How can an antibody grip a surface where greasy side chains lie scattered among charges and exposed loop backbone? It has to cover the nonpolar patches while giving a partner to each polar group it takes away from water. That is the problem at this site on the Fe2OG dioxygenase domain of AlkB, an alpha-ketoglutarate-dependent dioxygenase from Escherichia coli. All structures and outcomes here are computed, and none has been confirmed by experiment.

Target sequence: QPDACLINRYAPGAKLSLHQDKDEPDLRAPIVSVSLGLPAIFQFGGLKRNDPLKRLLLEHGDVVVWGGESRLFYHGIQPLKAGFHPLTIDCRYNLTFRQAG

Starting antibody Fv: VH: EVQLVQSGAEVKKPGASVKVSCKASGYTFTKYYMHWVRQAPGQGLEWIGGILPKYGKPFYRRKFQGRVTMTADTSTSTVYMELSSLRSEDTAVYYCAREDILYYKIDYWGQGTLVTVSS VL: DVQVTQSPSSLSASVGDRVTITCRSSESLLNDFGINYLSWYLHKPGKAPQLLIYEASNRASGVPDRFSGSGSGTDFTLTISSLQPEDFATYYCQQSGEDPYTFGQGTKVEIK

Predicted complex (target, then binder):
Amino acid sequence: QPDACLINRYAPGAKLSLHQDKDEPDLRAPIVSVSLGLPAIFQFGGLKRNDPLKRLLLEHGDVVVWGGESRLFYHGIQPLKAGFHPLTIDCRYNLTFRQAG
Amino acid sequence: EVQLVQSGAEVKKPGASVKVSCKASGYTFTKYYMHWVRQAPGQGLEWIGGILPKYGKPFYRRKFQGRVTMTADTSTSTVYMELSSLRSEDTAVYYCAREDILYYKIDYWGQGTLVTVSS
Amino acid sequence: DVQVTQSPSSLSASVGDRVTITCRSSESLLNDFGINYLSWYLHKPGKAPQLLIYEASNRASGVPDRFSGSGSGTDFTLTISSLQPEDFATYYCQQSGEDPYTFGQGTKVEIK
């Protein structure tokens, strides 16, 4: 069960460099990510930084869960394209739920 | 099959307005940006602006701000571009073009609409 | 604004020739994920532009494999390995890394 929520705001041009989420005590617990606002291009690979990357368009209301083997995949967000969304106007928010304790 | 079908040629006088339509089919209309690009005689391609039909707020190249209006009608899968205060240098073929956001690629284009501005 | 400049402005070639067109960007088009925001189009009079290459090197659907794109950052090349009669046209590069999107001035490939 998640006990923490990280909120990230992305303005146009903001990005998230390729990384793993591996600092939590129980890596069997999945991560749940909720996208709000402007669409973003999510990239993910595998357990090694140099593994081939795939893309997924994350739109307002999309939920991504990574668990099991994918829990430790490298991932990131390409620089955000400027645009408009009626609820967030000019940005994207990401809500990441995880078990931190 | 993706298709973008534009309205027919227009002849206008300076100072008038023109509204060009672009009807889309063969894909999910609200999931792709629609851009407008023009080519004046003897010139290259010039981007005018675009719109994401789902949210209806366009974005324009600065030189056209104040003269151009782009709108989308999701019930008919049609995008419109209206250019006002026409000048002779606005004579051009106007294209609508779809952009796949995931790859930043403009992959399908309408057939073009010739707008001629002459006195 | 990011400017892209093509070379040459025109060229004459025969069917079967290898043709090379270059495009130079005033700013790098490469992002942190190794993706270049550069596309190539073919344009014939009276026809709509046709996408040939996106992201510098990826061939668009239905485009013959004689067309290839290469380069990264600021310097890009379109190559036609064996020119066919239908390839006589004007070619444009286009950047999508920043608004406004901008096109090169075009390269006209004419029959020799």

Binder residues are marked HC (heavy chain) or LC (light chain), and unmarked residues belong to AlkB. Numbering runs sequentially along each chain and follows no antibody scheme. Each step edits the parent, meaning the best design so far.

At the start, CDR-H3 lies against the strand residues Ile41 and Arg55 to Leu57. CDR-H2 covers the loop from Phe84 to Pro86, and CDR-L1 reaches Lys15, Leu18 and Gly76 to Gln78.

## Step 1: Around Lys81

HC Tyr104 rests on Ile41 and Lys81, LC Tyr37 grazes Gln78 and Pro79, LC Ser96 has no lasting contact, and LC Tyr101 hydrogen-bonds to Lys81. How do HC Tyr104→Glu, LC Tyr37→Thr, LC Ser96→Ile and LC Tyr101→Val rate together?

Neutral, most likely, by prediction, so the parent stays. HC Glu104 keeps Ile41 and hydrogen-bonds to Gln78, and LC Ile96 brushes Lys81, while LC Thr37 and LC Val101 lose touch with AlkB. Gains and losses may cancel.

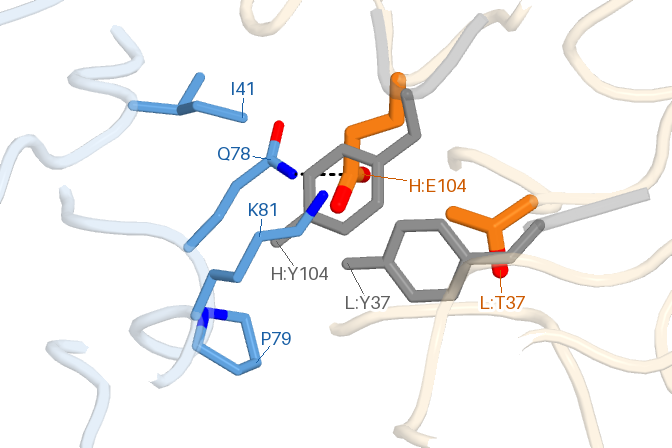
HC Tyr104→Glu and LC Tyr37→Thr near Ile41, Gln78, Pro79 and Lys81, with old side chains gray, new ones orange and target residues blue. In every panel, a dashed line is a polar contact in that particular model; the description keeps to bonds found in a majority of the models.

## Step 2: CDR-H3, L1 and L3

HC Tyr104 meets Ile41 and Lys81, LC Asp32 forms a salt bridge with Lys15, and LC Asp99 and LC Pro100 stay clear of AlkB. Do HC Tyr104→Phe, LC Asp32→Ile, LC Asp99→Arg and LC Pro100→Thr reduce the binder's hold?

No, the predicted hold is about the same, and the edits are dropped. HC Phe104 adds contact with Gln78, and LC Ile32 lies against Lys15 and Ser17. New packing and a salt bridge from HC Lys54 to Glu59 may offset the lost charge pair.

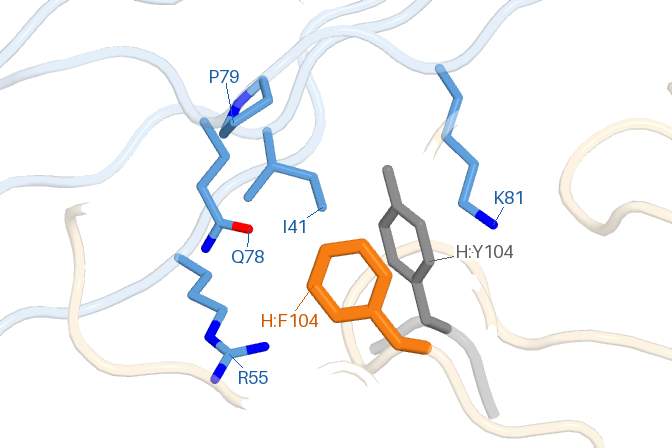
HC Tyr104→Phe beside Ile41, Gln78 and Lys81.

## Step 3: Position 33 of each chain, and others

HC Tyr33 skims Lys81 to Gly83, and LC Phe33 sits against Leu18, Gln43 and Gly76 to Gln78. HC Lys54 and LC Ser96 have no stable contact. Weaker or stronger: the binder with HC Tyr33→Glu, HC Lys54→Arg, LC Phe33→Tyr and LC Ser96→Thr?

Much stronger, as modelled, and this becomes the parent. HC Glu33 forms a salt bridge with Lys81. LC Tyr33 keeps the ring's packing and adds hydrogen bonds to the backbone of Leu16, Leu18 and Ile77, while nearby LC Asn31 engages Gln78 and Pro79. HC Arg54 and LC Thr96 remain out of contact. The new charge pair and hydroxyl are plausible causes, though this step cannot separate the four edits.

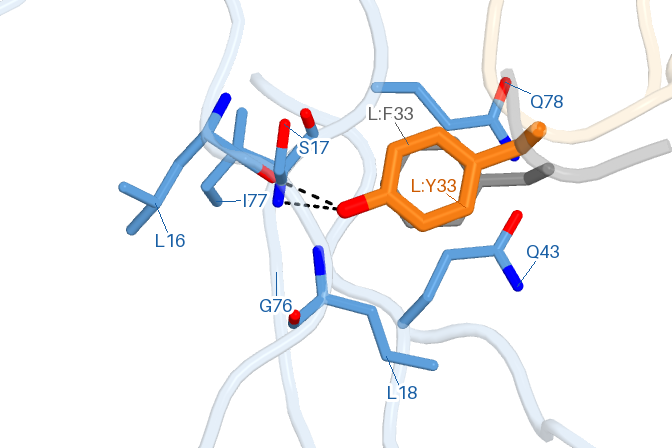
LC Phe33→Tyr among Leu16, Leu18, Gln43 and Ile77.

## Step 4: HC 106 and LC 36

Neither HC Ile106 nor LC Asn36 touches AlkB consistently. What do HC Ile106→Val and LC Asn36→Ser do to affinity?

They leave predicted affinity about where it is, and neither is kept. Both new residues stay out of contact. LC Tyr37 gains a hydrogen bond to Gln78 and LC Tyr33 loses its bond to Leu18, perhaps an even trade.

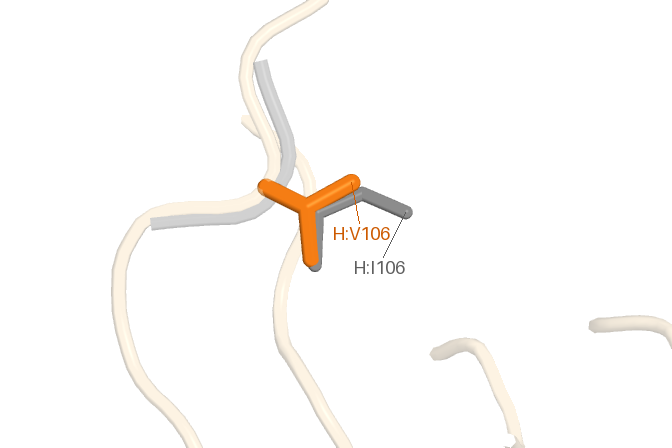
HC Ile106→Val, with no target residue close enough to draw.

## Step 5: CDR-H2, H3 and L1

HC Tyr55 covers Phe84 to Pro86 and hydrogen-bonds to His85, while HC Tyr104 touches Ile41. LC Asn31 meets Gln78 and Pro79, and LC Asp32 pairs with Lys15. Do HC Tyr55→Glu, HC Tyr104→Phe, LC Asn31→Ser and LC Asp32→Ile leave affinity intact?

No, predicted affinity drops steeply, and the parent stays. The modelled complex is too uncertain for contacts to be read. Since step 2 tolerates two of these edits, suspicion falls on the other two, especially the carboxylate placed on a largely nonpolar patch.

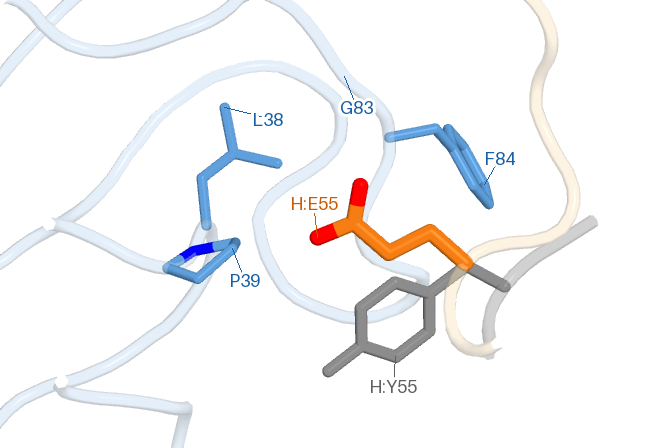
HC Tyr55→Glu near Leu38, Pro39, Gly83 and Phe84, with the old binder laid onto the new pose.

## Step 6: LC 36 and LC 58

LC Asn36 and LC Asn58 both lack a regular partner on AlkB. In which direction do LC Asn36→Ser and LC Asn58→Ile push binding?

Slightly upward in the prediction, and both edits pass into the parent. Neither new residue engages the target. LC Tyr37 gains its bond to Gln78 and LC Tyr33 loses its bond to Leu18, just as in step 4, so the contacts do not explain the gain.

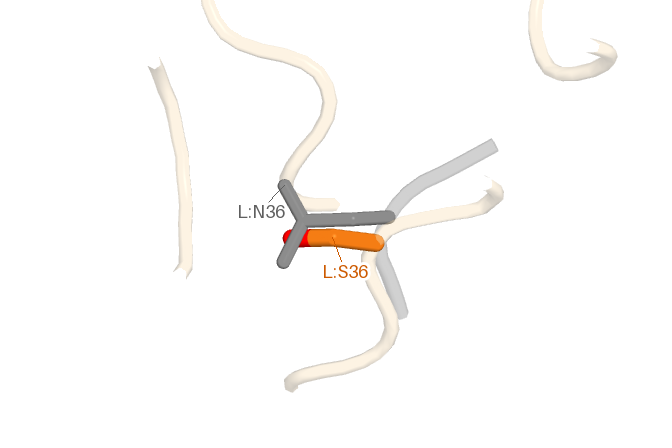
LC Asn36→Ser, with no target residue near enough to show.

## Step 7: HC 106

HC Ile106 still makes no lasting contact. How does HC Ile106→Val rate on its own?

Most likely neutral for computed binding, so the parent stays. Valine also sits clear of AlkB, although HC Ile101 now reaches Lys81. The missing carbon appears to matter little.

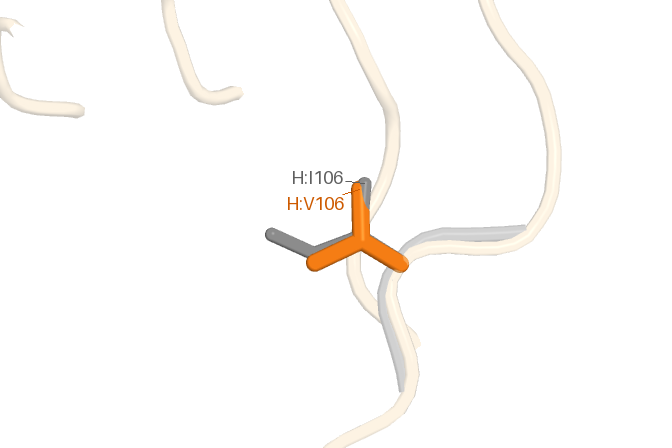
HC Ile106→Val, with no target residue in drawing range.

## Step 8: A branched side chain at LC 33

LC Tyr33 hydrogen-bonds to the backbone of Leu16 and Ile77 and nestles among Leu18, Gln43, Leu53 and Gly76 to Gln78. Does LC Tyr33→Ile reduce the hold?

Yes, the predicted hold is greatly reduced, and tyrosine stays. Isoleucine touches only Gln43 and Gln78, and CDR-H2 loses packing around Phe84. A greasy side chain is apparently no substitute for a long, flat ring tipped with a hydroxyl.

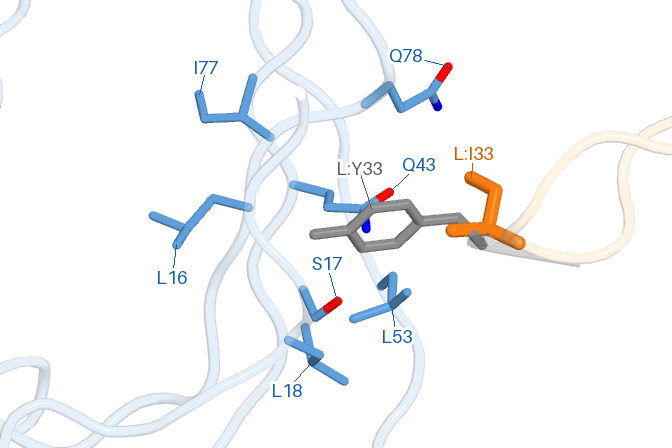
LC Tyr33→Ile among Leu16, Leu18, Gln43, Ile77 and Gln78.

## Step 9: HC 33 and HC 104

HC Glu33 pairs with Lys81, and HC Tyr104 leans on Ile41 and Lys81. Weaker or stronger: the binder with HC Glu33→Ala and HC Tyr104→Phe?

Far weaker by prediction, so both are discarded. Alanine loses the salt bridge, and phenylalanine retains only Ile41. Given that step 2 tolerates HC Phe104, the missing carboxylate is the likelier cause, though it is not tested alone.

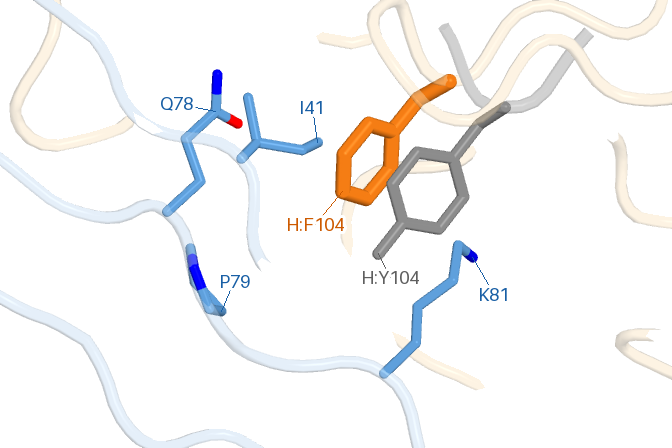
HC Tyr104→Phe near Ile41, Gln78, Pro79 and Lys81.

## Step 10: HC 102 and LC 32

HC Leu102 lies across Ile41 and Arg55 to Leu57, with a backbone hydrogen bond to Arg55. LC Asp32 pairs with Lys15. What do HC Leu102→Lys and LC Asp32→Tyr do to affinity?

They cut predicted affinity sharply and are rejected. No reliable binding geometry emerges. Lysine would bring a positive charge onto a nonpolar patch beside Arg55, a plausible penalty, but the bulky tyrosine may contribute too.

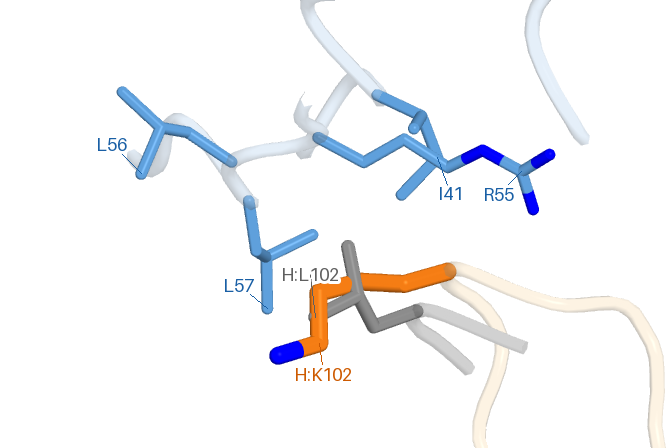
HC Leu102→Lys against Ile41, Arg55, Leu56 and Leu57.

## Step 11: HC 103

HC Tyr103 rests against AlkB's Arg55. Does HC Tyr103→Glu leave affinity intact?

No, computed affinity falls a long way, and the parent stays. Despite its opposite charge, glutamate only grazes Arg55, and neighbouring HC Leu102 loses Leu56. This arginine probably gains more from a broad aromatic surface here than from a flexible carboxylate.

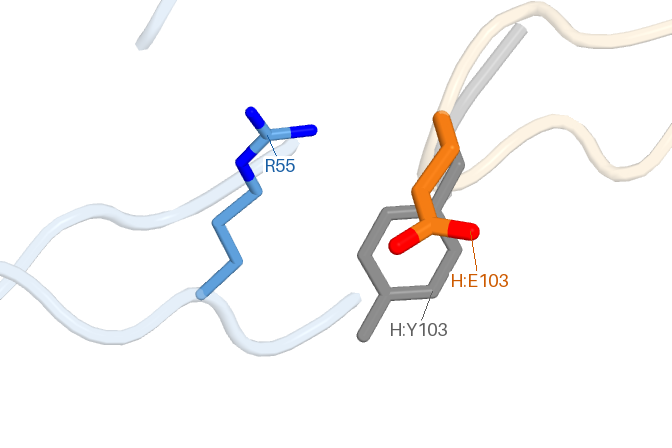
HC Tyr103→Glu beside the target's Arg55.

## Step 12: A small polar side chain at LC 33

LC Tyr33 links the backbone of Leu16 and Ile77 while its ring fills the surrounding space. In which direction does LC Tyr33→Thr push binding?

Steeply downward, as modelled, so the edit is dropped. Threonine touches and hydrogen-bonds to Gln43 alone. Its hydroxyl seems to sit on too short a side chain to reach the target's backbone.

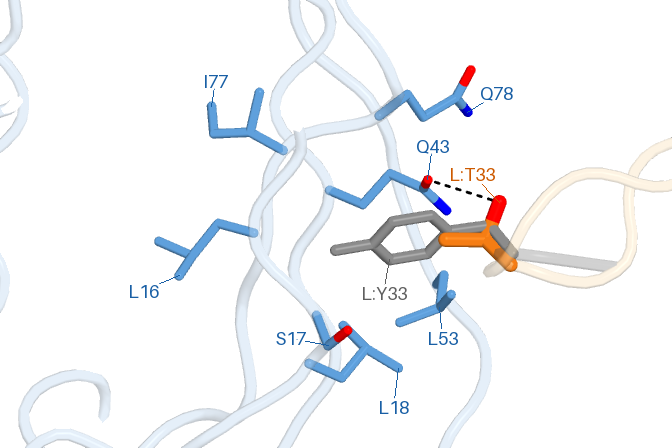
LC Tyr33→Thr among Leu16, Leu18, Gln43 and Ile77.

## Step 13: HC 55

HC Tyr55 spans Phe84, His85 and Pro86 and hydrogen-bonds to His85. How does HC Tyr55→Leu rate?

Most likely very harmful to predicted binding, and tyrosine remains. Leucine still meets Phe84 and His85 but loses Pro86 and the hydrogen bond, while HC Leu52 comes off Gly83 and Phe84. This loop appears to favor tyrosine's breadth and polar tip.

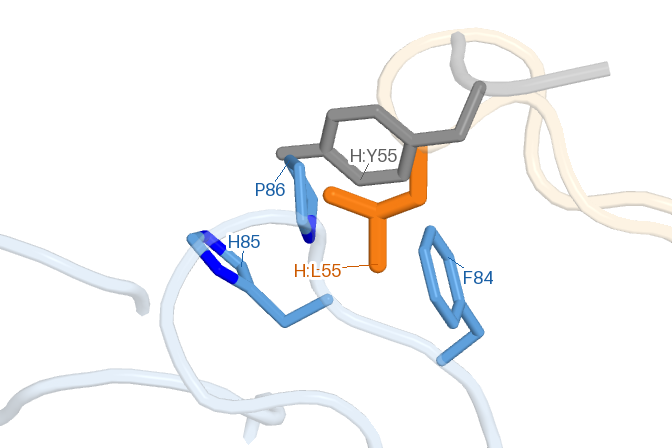
HC Tyr55→Leu against Phe84, His85 and Pro86.

## Step 14: LC 98

LC Glu98, in CDR-L3, has no stable contact with AlkB. Does LC Glu98→Lys reduce the hold?

No, the predicted hold becomes slightly firmer, and the edit joins the parent. Lysine finds no partner either, but LC Tyr33 regains its backbone bond to Leu18 and LC Tyr37 hydrogen-bonds to Arg55. The benefit is presumably indirect.

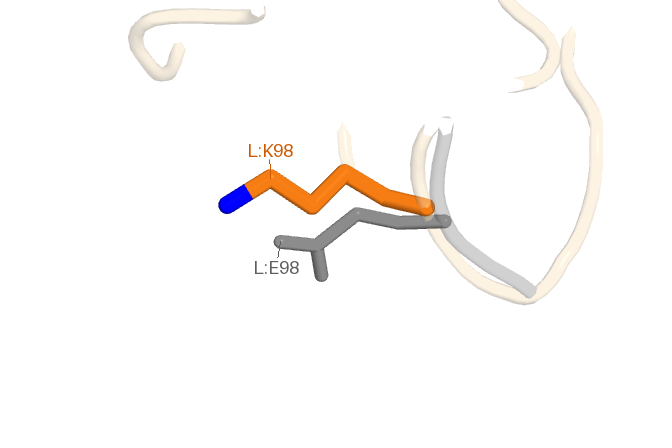
LC Glu98→Lys, with no target residue close enough to appear.

## Step 15: HC 102

HC Leu102 covers Ile41 and Arg55 to Leu57 and makes a backbone hydrogen bond to Arg55. Weaker or stronger: the binder with HC Leu102→Ile?

Weaker in the prediction, so leucine stays. Isoleucine keeps the same partners, so its own contacts do not explain the loss. Branching nearer the backbone may shift the fit, since the light-chain hydrogen bonds gained in step 14 disappear.

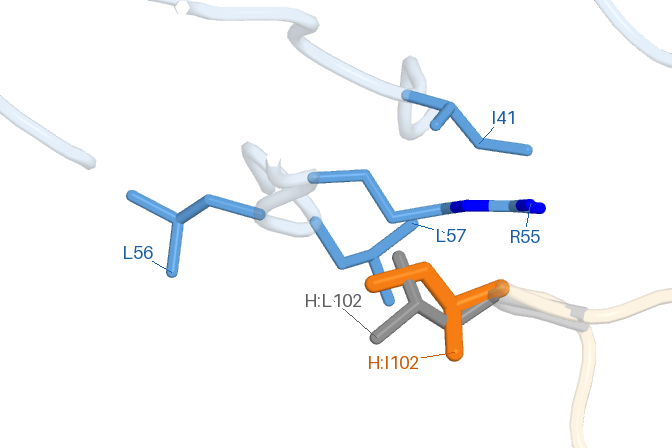
HC Leu102→Ile against Ile41, Arg55, Leu56 and Leu57.

## Step 16: CDR-H2, H3, L1 and L2

HC Leu52 touches Gly83 and Phe84, and HC Tyr104 touches Ile41 and Lys81. LC Tyr33 bonds to the backbone of Leu16, Leu18 and Ile77, while LC Ile58 is out of contact. What do HC Leu52→Tyr, HC Tyr104→Arg, LC Tyr33→Phe and LC Ile58→Asn do to affinity?

They greatly reduce predicted affinity, and none is kept. HC Tyr52 and HC Arg104 trade packing for hydrogen bonds to Glu59 and the Pro79 backbone, respectively. LC Phe33 keeps most ring contacts but loses the backbone bonds. That fits a valuable hydroxyl, though the blame cannot be assigned to one edit.

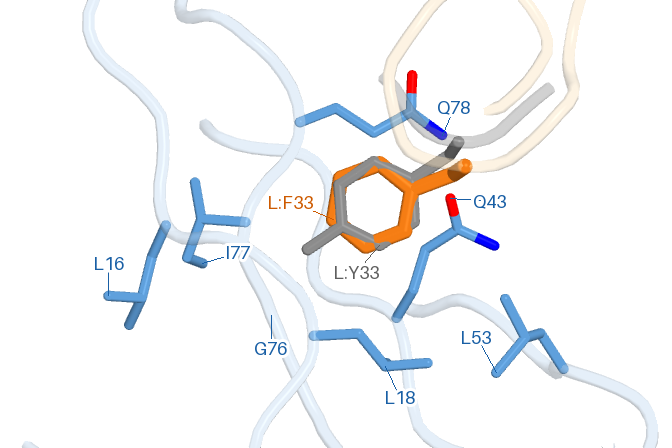
LC Tyr33→Phe among Leu16, Leu18, Gln43 and Ile77.

## Step 17: CDR-H2, L1 and L2

HC Tyr55 covers Phe84 to Pro86, LC Asn31 bonds to Gln78, LC Tyr33 bonds to Leu16, Leu18 and Ile77, and LC Glu55 pairs with AlkB's Arg55. Do HC Tyr55→Leu, LC Asn31→Ile, LC Tyr33→His and LC Glu55→Trp leave affinity intact?

No, predicted affinity plunges, and the parent stays. The binder cannot be placed with confidence. HC Tyr55→Leu is already costly alone, and disturbing the light chain's polar contacts probably adds to the damage.

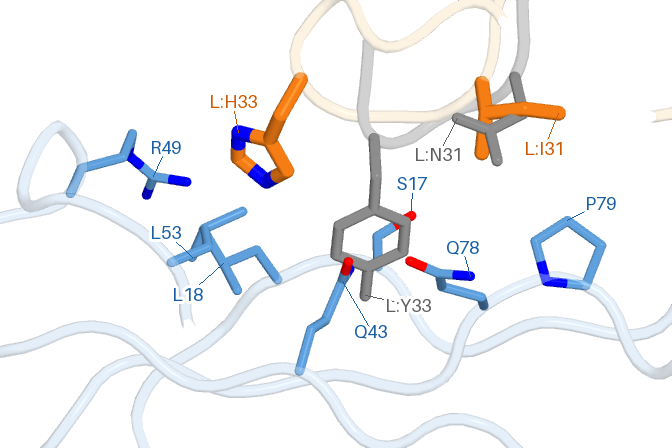
LC Tyr33→His and LC Asn31→Ile near Leu18, Gln43, Gln78 and Pro79.

## Step 18: CDR-H1, H2 and L1

HC Glu33 pairs with Lys81, HC Tyr55 and HC Lys57 both meet Phe84, and LC Tyr33 bonds to Leu16, Leu18 and Ile77. In which direction do HC Glu33→Tyr, HC Tyr55→Met, HC Lys57→Met and LC Tyr33→Ser push binding?

Far downward by prediction, and all are discarded. The structure is too uncertain to supply new contacts. Removing a salt bridge and both tyrosine rings probably loosens several parts of the interface at once.

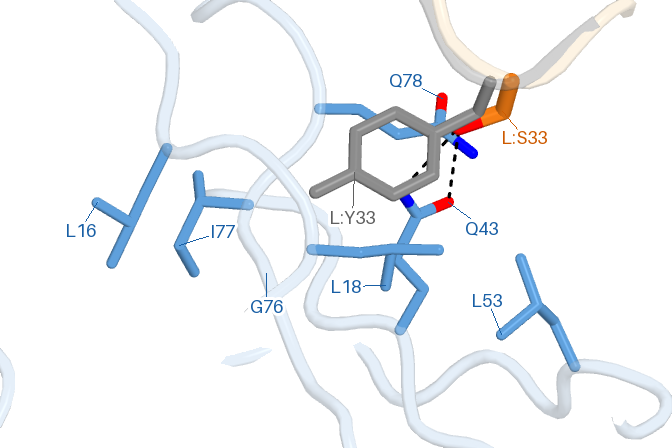
LC Tyr33→Ser among Leu16, Leu18, Gln43 and Ile77.

## Step 19: HC 101

HC Ile101 sits against Pro39 and Leu57. How does HC Ile101→Val rate?

Neutral for predicted binding, most likely, and the parent stays. Valine keeps Leu57 but loses Pro39, and LC Tyr37 loses its bond to Arg55. These contacts seem to contribute little.

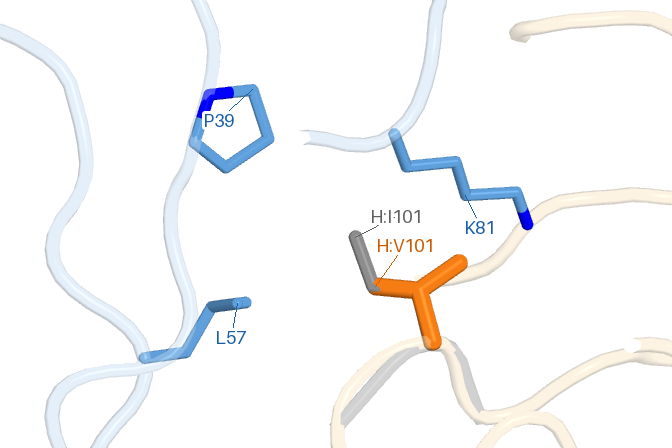
HC Ile101→Val near Pro39, Leu57 and Lys81.

## The resulting design

The best design is the parent from step 14, which is predicted to bind far better than the start. It carries HC Tyr33→Glu, HC Lys54→Arg, LC Phe33→Tyr and LC Ser96→Thr from the large gain in step 3. LC Asn36→Ser, LC Asn58→Ile and LC Glu98→Lys come from the slight gains in steps 6 and 14.

Final sequence: VH: EVQLVQSGAEVKKPGASVKVSCKASGYTFTKYEMHWVRQAPGQGLEWIGGILPRYGKPFYRRKFQGRVTMTADTSTSTVYMELSSLRSEDTAVYYCAREDILYYKIDYWGQGTLVTVSS VL: DVQVTQSPSSLSASVGDRVTITCRSSESLLNDYGISYLSWYLHKPGKAPQLLIYEASIRASGVPDRFSGSGSGTDFTLTISSLQPEDFATYYCQQTGKDPYTFGQGTKVEIK

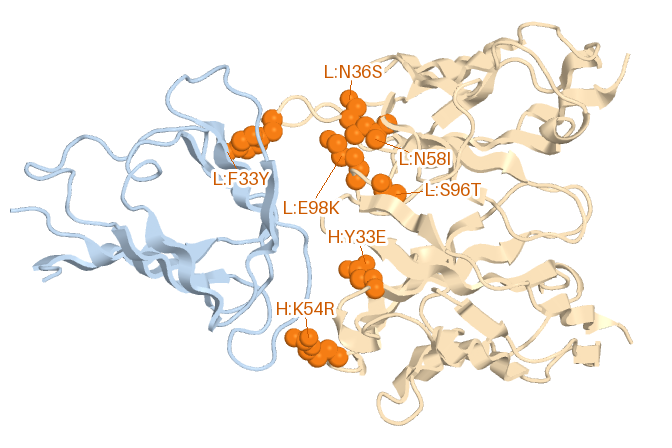
The whole final complex, with the target pale blue, the binder pale orange and side chains that differ from the start as orange spheres.

## What this site asks of a binder

The predictions favor side chains that pack and hydrogen-bond at once. LC 33 calls for tyrosine, whose ring lies among Leu18, Gln43 and Gln78 while its hydroxyl can reach the target's backbone. Tyrosine is also preferred at HC 55, across Phe84 to Pro86, and at HC 103, against Arg55. On the nonpolar strand patch, HC 102 favors leucine even over its isomer isoleucine.

The favored design also meets the target's charges with opposite ones: HC Glu33 and HC Glu99 at Lys81, LC Glu55 at Arg55, LC Asp32 at Lys15, and HC Lys31 at Glu59. Of these, the acid at HC 33 has the best support, although it is only ever changed alongside other edits. HC 101 and HC 106 tolerate valine, and HC 104 and LC 32 accept changes in some combinations.

The predictions argue against shrinking the key tyrosines, placing charges on nonpolar patches, or trading a well-packed ring for an acid merely because an arginine is nearby.